# Side chains at a nanobody interface with a histidine kinase

The target is a histidine kinase from Sphingomonas, possibly a single domain of it: MGRATDVLTASSWQEAGLHEVLDAGLTAVAGQRDRIKMEGPRIRLNSQAALALTLALHELATNATKYGALSNETGTVMIQWQVRDEEGGPHFSFLWQEQGGPPVSAPTRRGFGSRMIERSLRGYFRGDTTLSYPVSSAEFRIEAPLAGAGEAIGA

The starting nanobody, numbered sequentially along its chain: QVQLVESGGGSVQAGGSLRLSCAASGTIRSIFAMGWFRQAPGKEREGVAALNTRFGNTYYADSVKGRFTVSLDNAKNTVYLQMNSLKPEDTALYYCAASKRFFWNNIKASDMDYWGQGTQVTVSA

The two are predicted to dock like this:
């Protein structure tokens, strides 16, 4: 939380790169980076979307360590995003998937923090933002137009 | 935009093996998941196996775990389904499918954007 806010304040008060947002949001699990895979294009986010996603990632990472895929020795977290050209402009898809952790139940994982994640992000990614537990594994998705939240770099 | 071409279907005795192939062409950079579905006569189309095209992690239906293996050859943009220890209940029309928005997990036919024509697998008792 504090470190993520410090990075945004120090480096850019208007925008941040998605890879920087991921680094900031995953600070609490830095020692487990071998089990976290991520891939996607370079994206610049405005400061509000970047902060909201940083906070959401921090909460997701904390939950993964306490209850999810990073609470055992073999689980992994996969993070993917894409930008697709669609009618109406570029569309942003973001996915956090956990695998190989102990089973998790939806009621335990849907506390106050989980609802705040979905609600706060919907203010900046104006589409669908969903935290779910398919096959007893945490999954977090954003499906929204990229316009208003950021832009792809080099596309 | 994406074309999927299956091959490798056929007839085999119970206990035998078959390997299905699915070559993808077109705008394949937009594809994040590929997999196999099957449909037996009178039954619903069901997901069999799938993989995340970027990280290679896989998903299998419970009925095929330990017997089927899905894999990807990135150089050829080809997904394979190795089917071992085949049983008569594996008899079905097998479809390759691909998704632009599906990263991984619990694949559903409704999440797939592109489909192959299907290849028949028949397993004799």
């Amino acid at each position: 939380m504090g470190r993520a806010t410090d990075v945004l304040t120090a480096s850019s008060w208007q925008e941040a790169g998605l890879h920087e947002v991921l680094d900031a949001g995953l600070t609490a699990v830095a020692g487990q980076r071998d089990r976290i895979k991520m891939e996607g294009p370079r994206i610049r986010l405005n400061s509000q979307a970047a902060l909201a996603l940083t906070l959401a990632l921090h909460e997701l990472a904390t939950n993964a360590t306490k209850y999810g895929a990073l609470s055992n020795e073999t689980g992994t977290v996969m993070i993917q995003w894409q930008v697709r050209d669609e009618e109406g402009g570029p569309h942003f898809s973001f996915l956090w998937q956990e695998q190989g952790g102990p089973p998790v139940s939806a009621p335990t994982r849907r506390g106050f923090g989980s609802r705040m994640i979905e609600r706060s992000l919907r203010g900046y990614f104006r589409g669908d933002t969903t935290l779910s537990y398919p096959v007893s594994s945490a999954e977090f998705r954003i499906e929204a137009p990229l316009a208003g939240a950021g832009e792809a770099i080099g596309a | 935009q994406v074309q999927l071409v299956e091959s490798g279907g056929g007839s085999v005795q119970a206990g035998g093996s078959l390997r299905l192939s699915c070559a993808a062409s077109g705008t394949i950079r937009s594809i994040f998941a590929m997999g196999w579905f099957r449909q037996a006569p009178g039954k619903e189309r069901e997901g069999v196996a799938a993989l995340n095209t970027r990280f290679g992690n896989t998903y299998y239906a419970d009925s095929v775990k330990g017997r089927f293996t899905v894999s990807l050859d990135n150089a050829k943009n080809t997904v394979y389904l190795q089917m071992n220890s085949l049983k008569p209940e594996d008899t079905a029309l097998y479809y390759c499918a691909a998704s632009k928005r599906f990263f991984w997990n619990n694949i559903k036919a409704s999440d797939m954007d592109y489909w192959g024509q299907g290849t028949q697998v028949t397993v004799s008792a």

All structures and binding effects described here are predictions, and none has been measured.

## The binder's loops and the target's strands

Problem 1. The first parent is the starting nanobody. What does R54H, in its CDR2 loop, do?

Solution. Predicted binding is weaker. The binder's Arg54 lies against the target's Glu39 and forms a salt bridge with it, whereas the variant cannot be placed reliably. Histidine is shorter and mostly uncharged, so it probably loses that pairing. The parent stays until a trial improves on it.

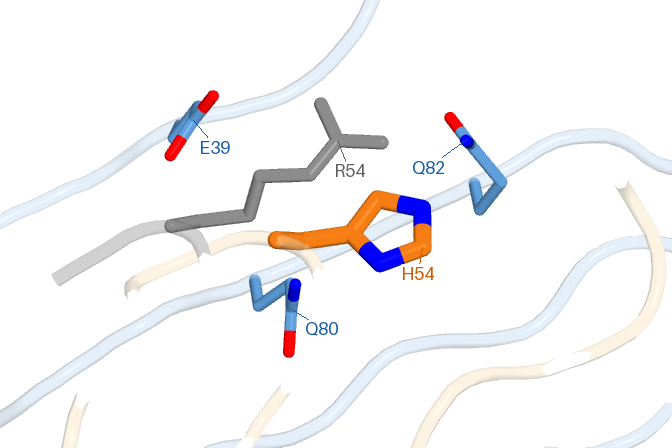
R54H near target Glu39, Gln80 and Gln82, with the old side chain gray, the new one orange and target residues blue. Each close-up shows one of several predicted models, with close polar atoms joined by dashes; the discussion ignores those that don't recur across predictions.

Problem 2. How do R54K and N57D, both in CDR2, fare together?

Solution. They are predicted to destabilize the complex greatly, and no dependable pose emerges. Lysine keeps the charge but may pair less well with target Glu39, while aspartate puts a charge where the binder's Asn57 rests on the target's nonpolar Met78. Either replacement could be responsible.

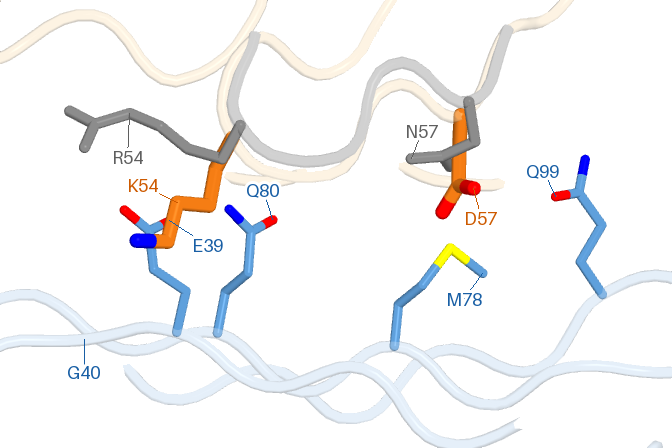
R54K and N57D laid onto the parent's pose, near target Glu39, Met78 and Gln80.

Problem 3. What if R54K is paired with F103S, in CDR3?

Solution. By the model, this variant is less likely to bind, and its placement is uncertain. The binder's Phe103 covers target Gln80, Ser93 and Leu95, a patch that serine is probably too small to span. That cost cannot be separated from the change at position 54.

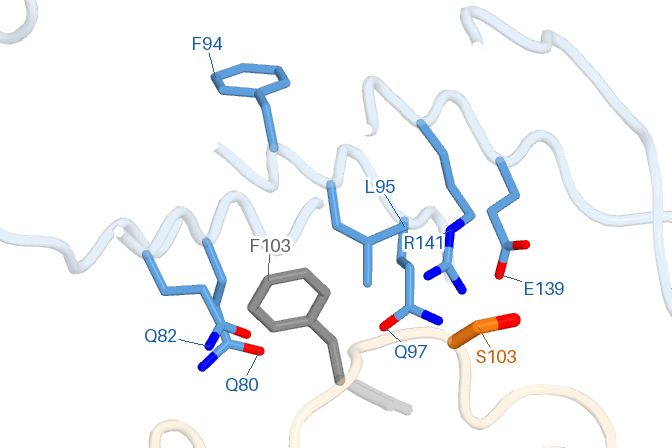
F103S laid onto the parent's pose, near target Gln80, Leu95 and Gln97.

Problem 4. What follows from N57R alone, in CDR2?

Solution. The replacement is predicted to diminish binding. The compact, neutral Asn57 sits against target Met78, where a long, charged arginine may fit poorly, though there is no reliable structure to confirm this.

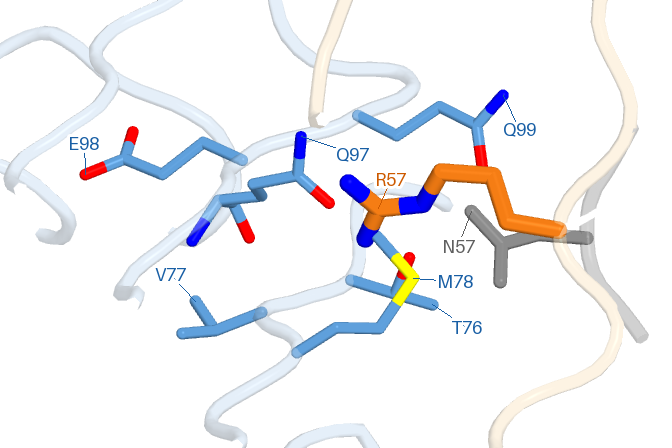
N57R laid onto the parent's pose, near target Met78, Gln97 and Gln99.

## The rim of the interface

Problem 5. How does N106L, in CDR3, compare with the parent?

Solution. Predicted binding is much weaker. The binder's Asn106 only grazes the target's loop residues Pro134 and Val135, and the variant has no clear pose, so the contacts do not explain so large a loss. Asparagine may help shape CDR3.

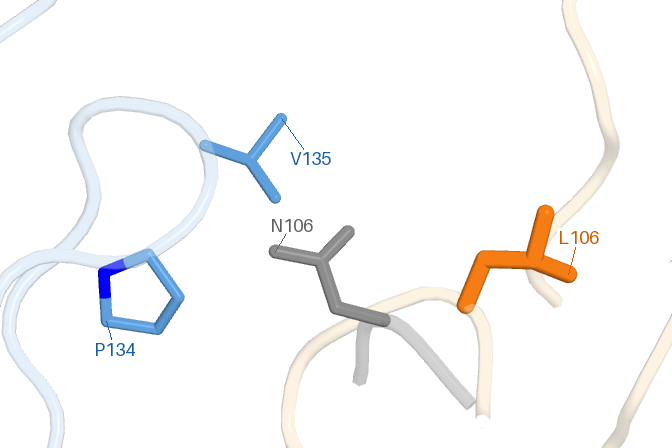
N106L laid onto the parent's pose, beside target Pro134 and Val135.

Problem 6. What happens with F32E in CDR1 and N106S in CDR3?

Solution. The variant is predicted to bind far more weakly, and its position is unresolved. Both original residues make only light contact, Phe32 with target Gln80 and Gln82, and Asn106 with the target's loop. A charge at position 32 may be unwelcome, or losing Asn106 may again be costly.

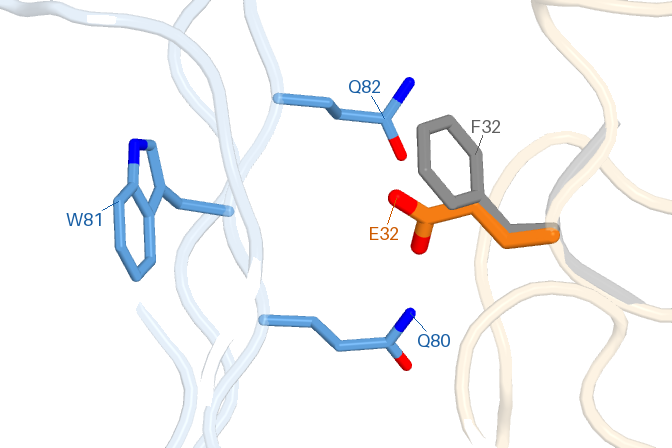
F32E laid onto the parent's pose, near target Gln80, Trp81 and Gln82.

Problem 7. What does the CDR1 replacement F32Q do by itself?

Solution. It is predicted to destabilize the complex. Glutamine could in principle hydrogen-bond to target Gln80 or Gln82, but no trustworthy pose supports that. Since even a neutral polar residue loses ground, this position may prefer a nonpolar side chain.

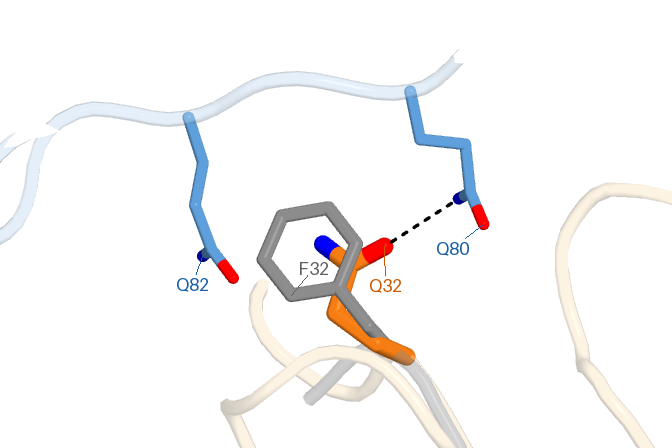
F32Q beside target Gln80 and Gln82.

Problem 8. What is the effect of S99R with N106T, both in CDR3?

Solution. Predicted binding is weaker, with no settled placement. The binder's Ser99 has no consistent target contact, so arginine may act by crowding its own loop, while threonine removes the Asn106 amide near target Pro134 and Val135. The contacts leave the cause open.

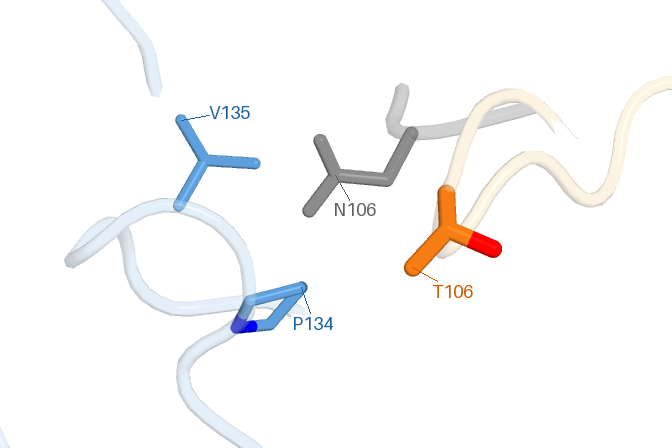
N106T beside target Pro134 and Val135.

## CDR3 and neighbouring CDR1

Problem 9. The parent is still the starting nanobody. What do F102I and N105F, in CDR3, do to it?

Solution. They are predicted to boost binding greatly, and both enter the new parent. Phe102 has no lasting target contact, but Ile102 nestles against target Gln80, Trp81, Gln82, Ser93 and Leu95, with a backbone hydrogen bond to Gln82. Where Asn105 only skims the surface, Phe105 rests on target Gln97, Pro134 and Val135.

Other binder residues adjust: Trp104 gains contact with target Leu95 and Arg141, Phe32 settles against target Gln80, and Phe103 leaves target Leu95. Branched isoleucine plausibly suits the strand surface, and an aromatic ring the nonpolar proline and valine, but neither replacement can be credited alone.

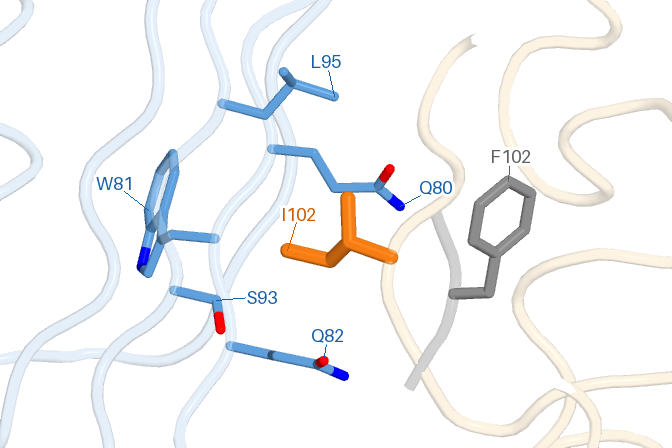
F102I with the old binder laid onto the new pose, near target Gln80, Trp81, Gln82, Ser93 and Leu95.

Problem 10. How does this parent respond to F32L, in CDR1?

Solution. The variant is predicted to bind more tightly, so F32L is carried forward too. Phe32 presses on target Gln80, whereas Leu32 only brushes Gln80 and Gln82. Meanwhile the binder's Phe105 gains contact with target Glu139. The benefit may be indirect, with a smaller but still nonpolar side chain letting CDR3 settle.

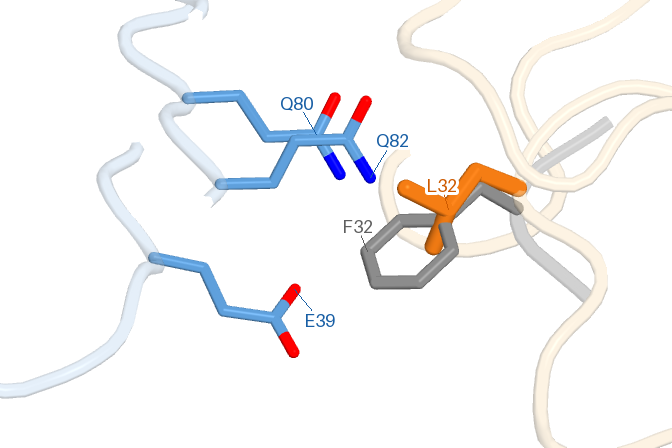
F32L near target Glu39, Gln80 and Gln82.

## The face formed by CDR2 and CDR3

Problem 11. What comes of F55Y in CDR2 with F105M in CDR3?

Solution. The model makes this variant far less likely to bind and cannot place it reliably. The parent's Phe55 spans two target stretches, Lys37 to Glu39 and Met78 to Gln80. Its Phe105 touches target Gln97, Gln99, Pro134, Val135 and Glu139, with a backbone hydrogen bond to the last. Tyrosine's hydroxyl may be hard to accommodate, and flexible methionine may substitute poorly for a flat ring.

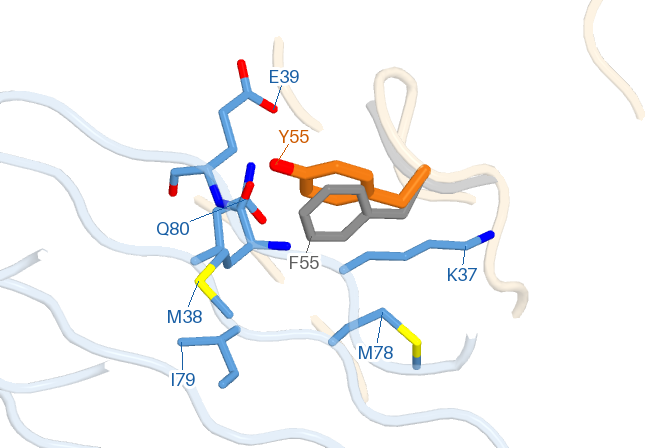
F55Y laid onto the parent's pose, near target Lys37 to Glu39 and Met78 to Gln80.

Problem 12. How do Y59L in CDR2 and I102S in CDR3 fare?

Solution. The pair is predicted to diminish binding sharply, leaving no credible pose. In the parent, Tyr59 leans on target Val135, and Ile102 covers the patch around target Trp81 and Leu95. Small, polar serine probably leaves that patch underfilled, though leucine's shorter reach at position 59 may also matter.

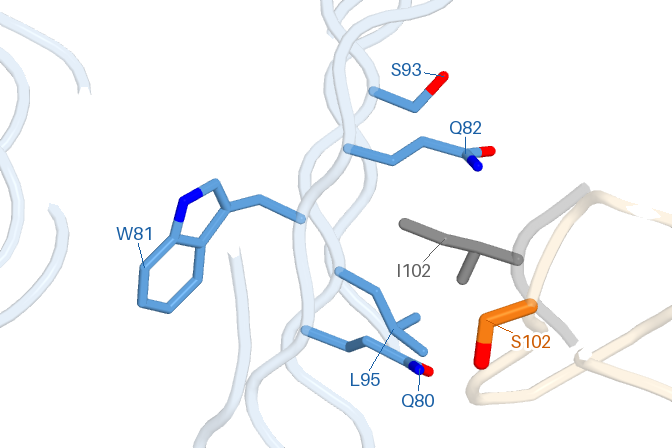
I102S laid onto the parent's pose, near target Trp81, Gln82, Ser93 and Leu95.

Problem 13. What results from F103Y and F105R, both in CDR3?

Solution. Predicted binding is much weaker, and the nanobody adopts a different pose. Phe103 contacts target Gln97, but Tyr103 lies on target Pro134. Arg105 retains contact with target Gln97 and hydrogen-bonds to the backbone of target Glu98, giving up the rest of Phe105's footprint. The new bond apparently does not compensate, although either replacement could drive the rearrangement.

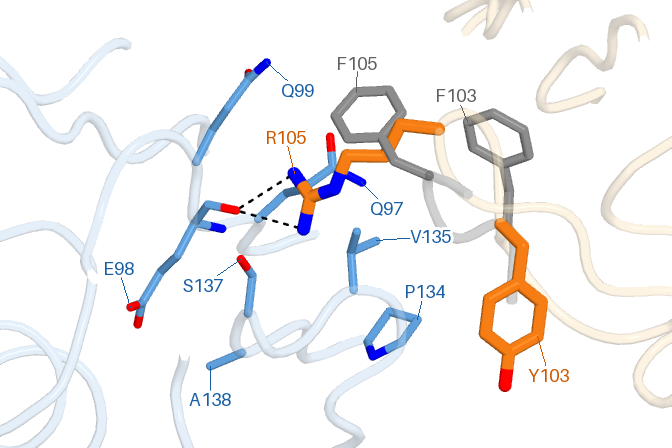
F103Y and F105R with the old binder laid onto the new pose, near target Gln97, Glu98 and Pro134.

Problem 14. What does the charge reversal K100D, in CDR3, do?

Solution. It is predicted to destabilize the complex severely. The binder's Lys100 makes a backbone hydrogen bond to target Gln82, which aspartate could in principle keep, so that contact alone does not explain the loss. The short, acidic side chain may disturb the loop, but the variant's pose is too uncertain to tell.

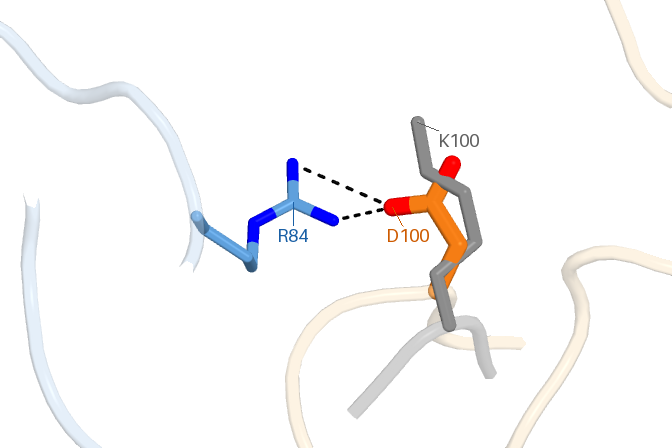
K100D near target Arg84.

Problem 15. What happens when F55T in CDR2 accompanies I102L in CDR3?

Solution. The variant is predicted to bind far more weakly, and its pose shifts. Of Phe55's target partners, Thr55 keeps only Glu39. The binder's Arg54 loses its packing and salt bridge there, and its Asn57 leaves target Met78.

Leu102 keeps isoleucine's partners and adds target Phe94, while its backbone hydrogen bond moves from target Gln82 to Arg141. The binder's Arg29 gains a salt bridge to target Asp85, and its Leu32 settles on target Gln82 and Arg84. These new contacts seem unable to offset the loosening of CDR2.

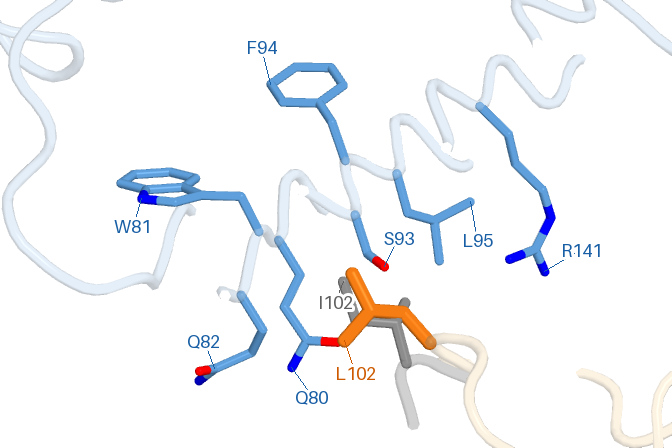
I102L near target Gln82, Phe94, Leu95 and Arg141.

Problem 16. How does F55D in CDR2 combine with F105T in CDR3?

Solution. By the model, binding becomes much less likely, and no firm pose is found. Two broadly contacting rings give way to small polar groups, probably stripping packing from both loops. The binder's Asp55 may also repel target Glu39.

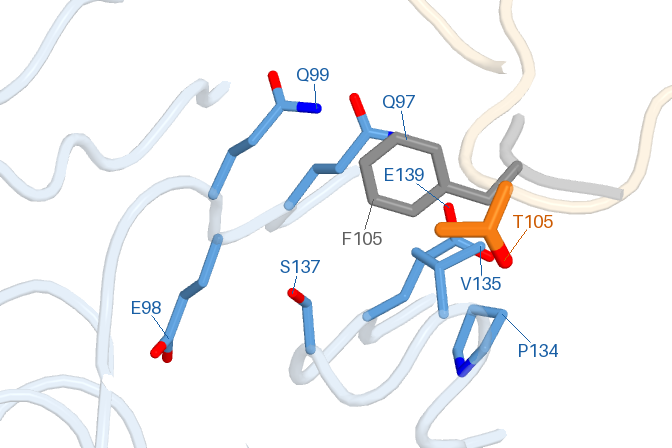
F105T laid onto the parent's pose, near target Gln97, Pro134, Val135 and Glu139.

Problem 17. What does F55W, in CDR2, do alone?

Solution. Predicted binding is much weaker. Trp55 keeps Phe55's target partners except Ile79, and the binder's Trp104 loses contact with target Glu139. These modest changes do not fully explain the drop, but the larger ring may keep the nanobody from seating closely.

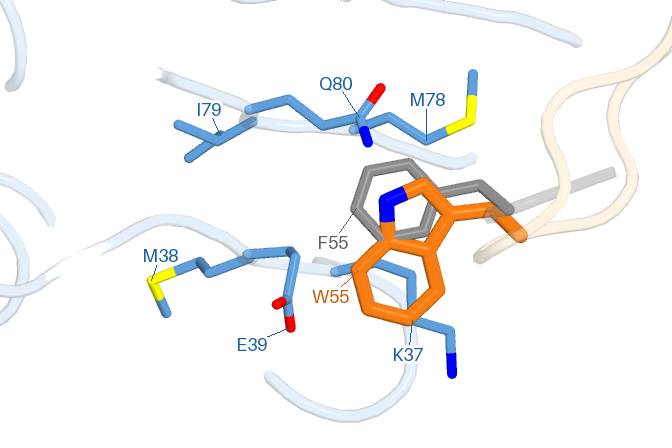
F55W near target Lys37 to Glu39 and Met78 to Gln80.

## The whole interface

The best design carries F32L, F102I and N105F. Its interface is modelled with confidence, and its predicted binding is much stronger than the starting nanobody's.

Its sequence: QVQLVESGGGSVQAGGSLRLSCAASGTIRSILAMGWFRQAPGKEREGVAALNTRFGNTYYADSVKGRFTVSLDNAKNTVYLQMNSLKPEDTALYYCAASKRIFWFNIKASDMDYWGQGTQVTVSA

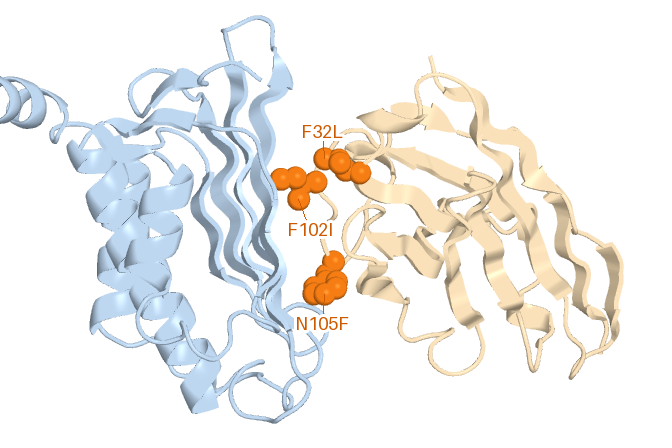
The final complex, with the target pale blue, the binder pale orange and side chains that differ from the start as orange spheres.

The predictions favor a binder that lays well-fitted nonpolar side chains across the target's strands and adjoining loop. In CDR3, that means branched Ile102 near target Trp81 and Leu95, together with aromatic Phe105 on target Pro134 and Val135. Between them, the binder's Phe103 meets target Gln97, and its Trp104 meets target Leu95, Glu139 and Arg141. Backbone hydrogen bonds tie the loop to target Gln82 and Glu139.

In CDR2, they favor phenylalanine at 55, arginine at 54 to pair with target Glu39, and compact, neutral asparagine at 57 against target Met78. The binder's Asn52, Asn57 and Thr58 hydrogen-bond to target Gln80, Gln97 and Gln99 respectively, and its Tyr59 rests on target Val135. At the binder's rim, leucine is preferred at 32 and asparagine at 106.

Single replacements argue against histidine at 54, tryptophan at 55, arginine at 57, glutamine at 32, aspartate at 100 and leucine at 106. With less certainty, paired replacements suggest that small polar or charged side chains at 55, 102 and 105 also weaken predicted binding.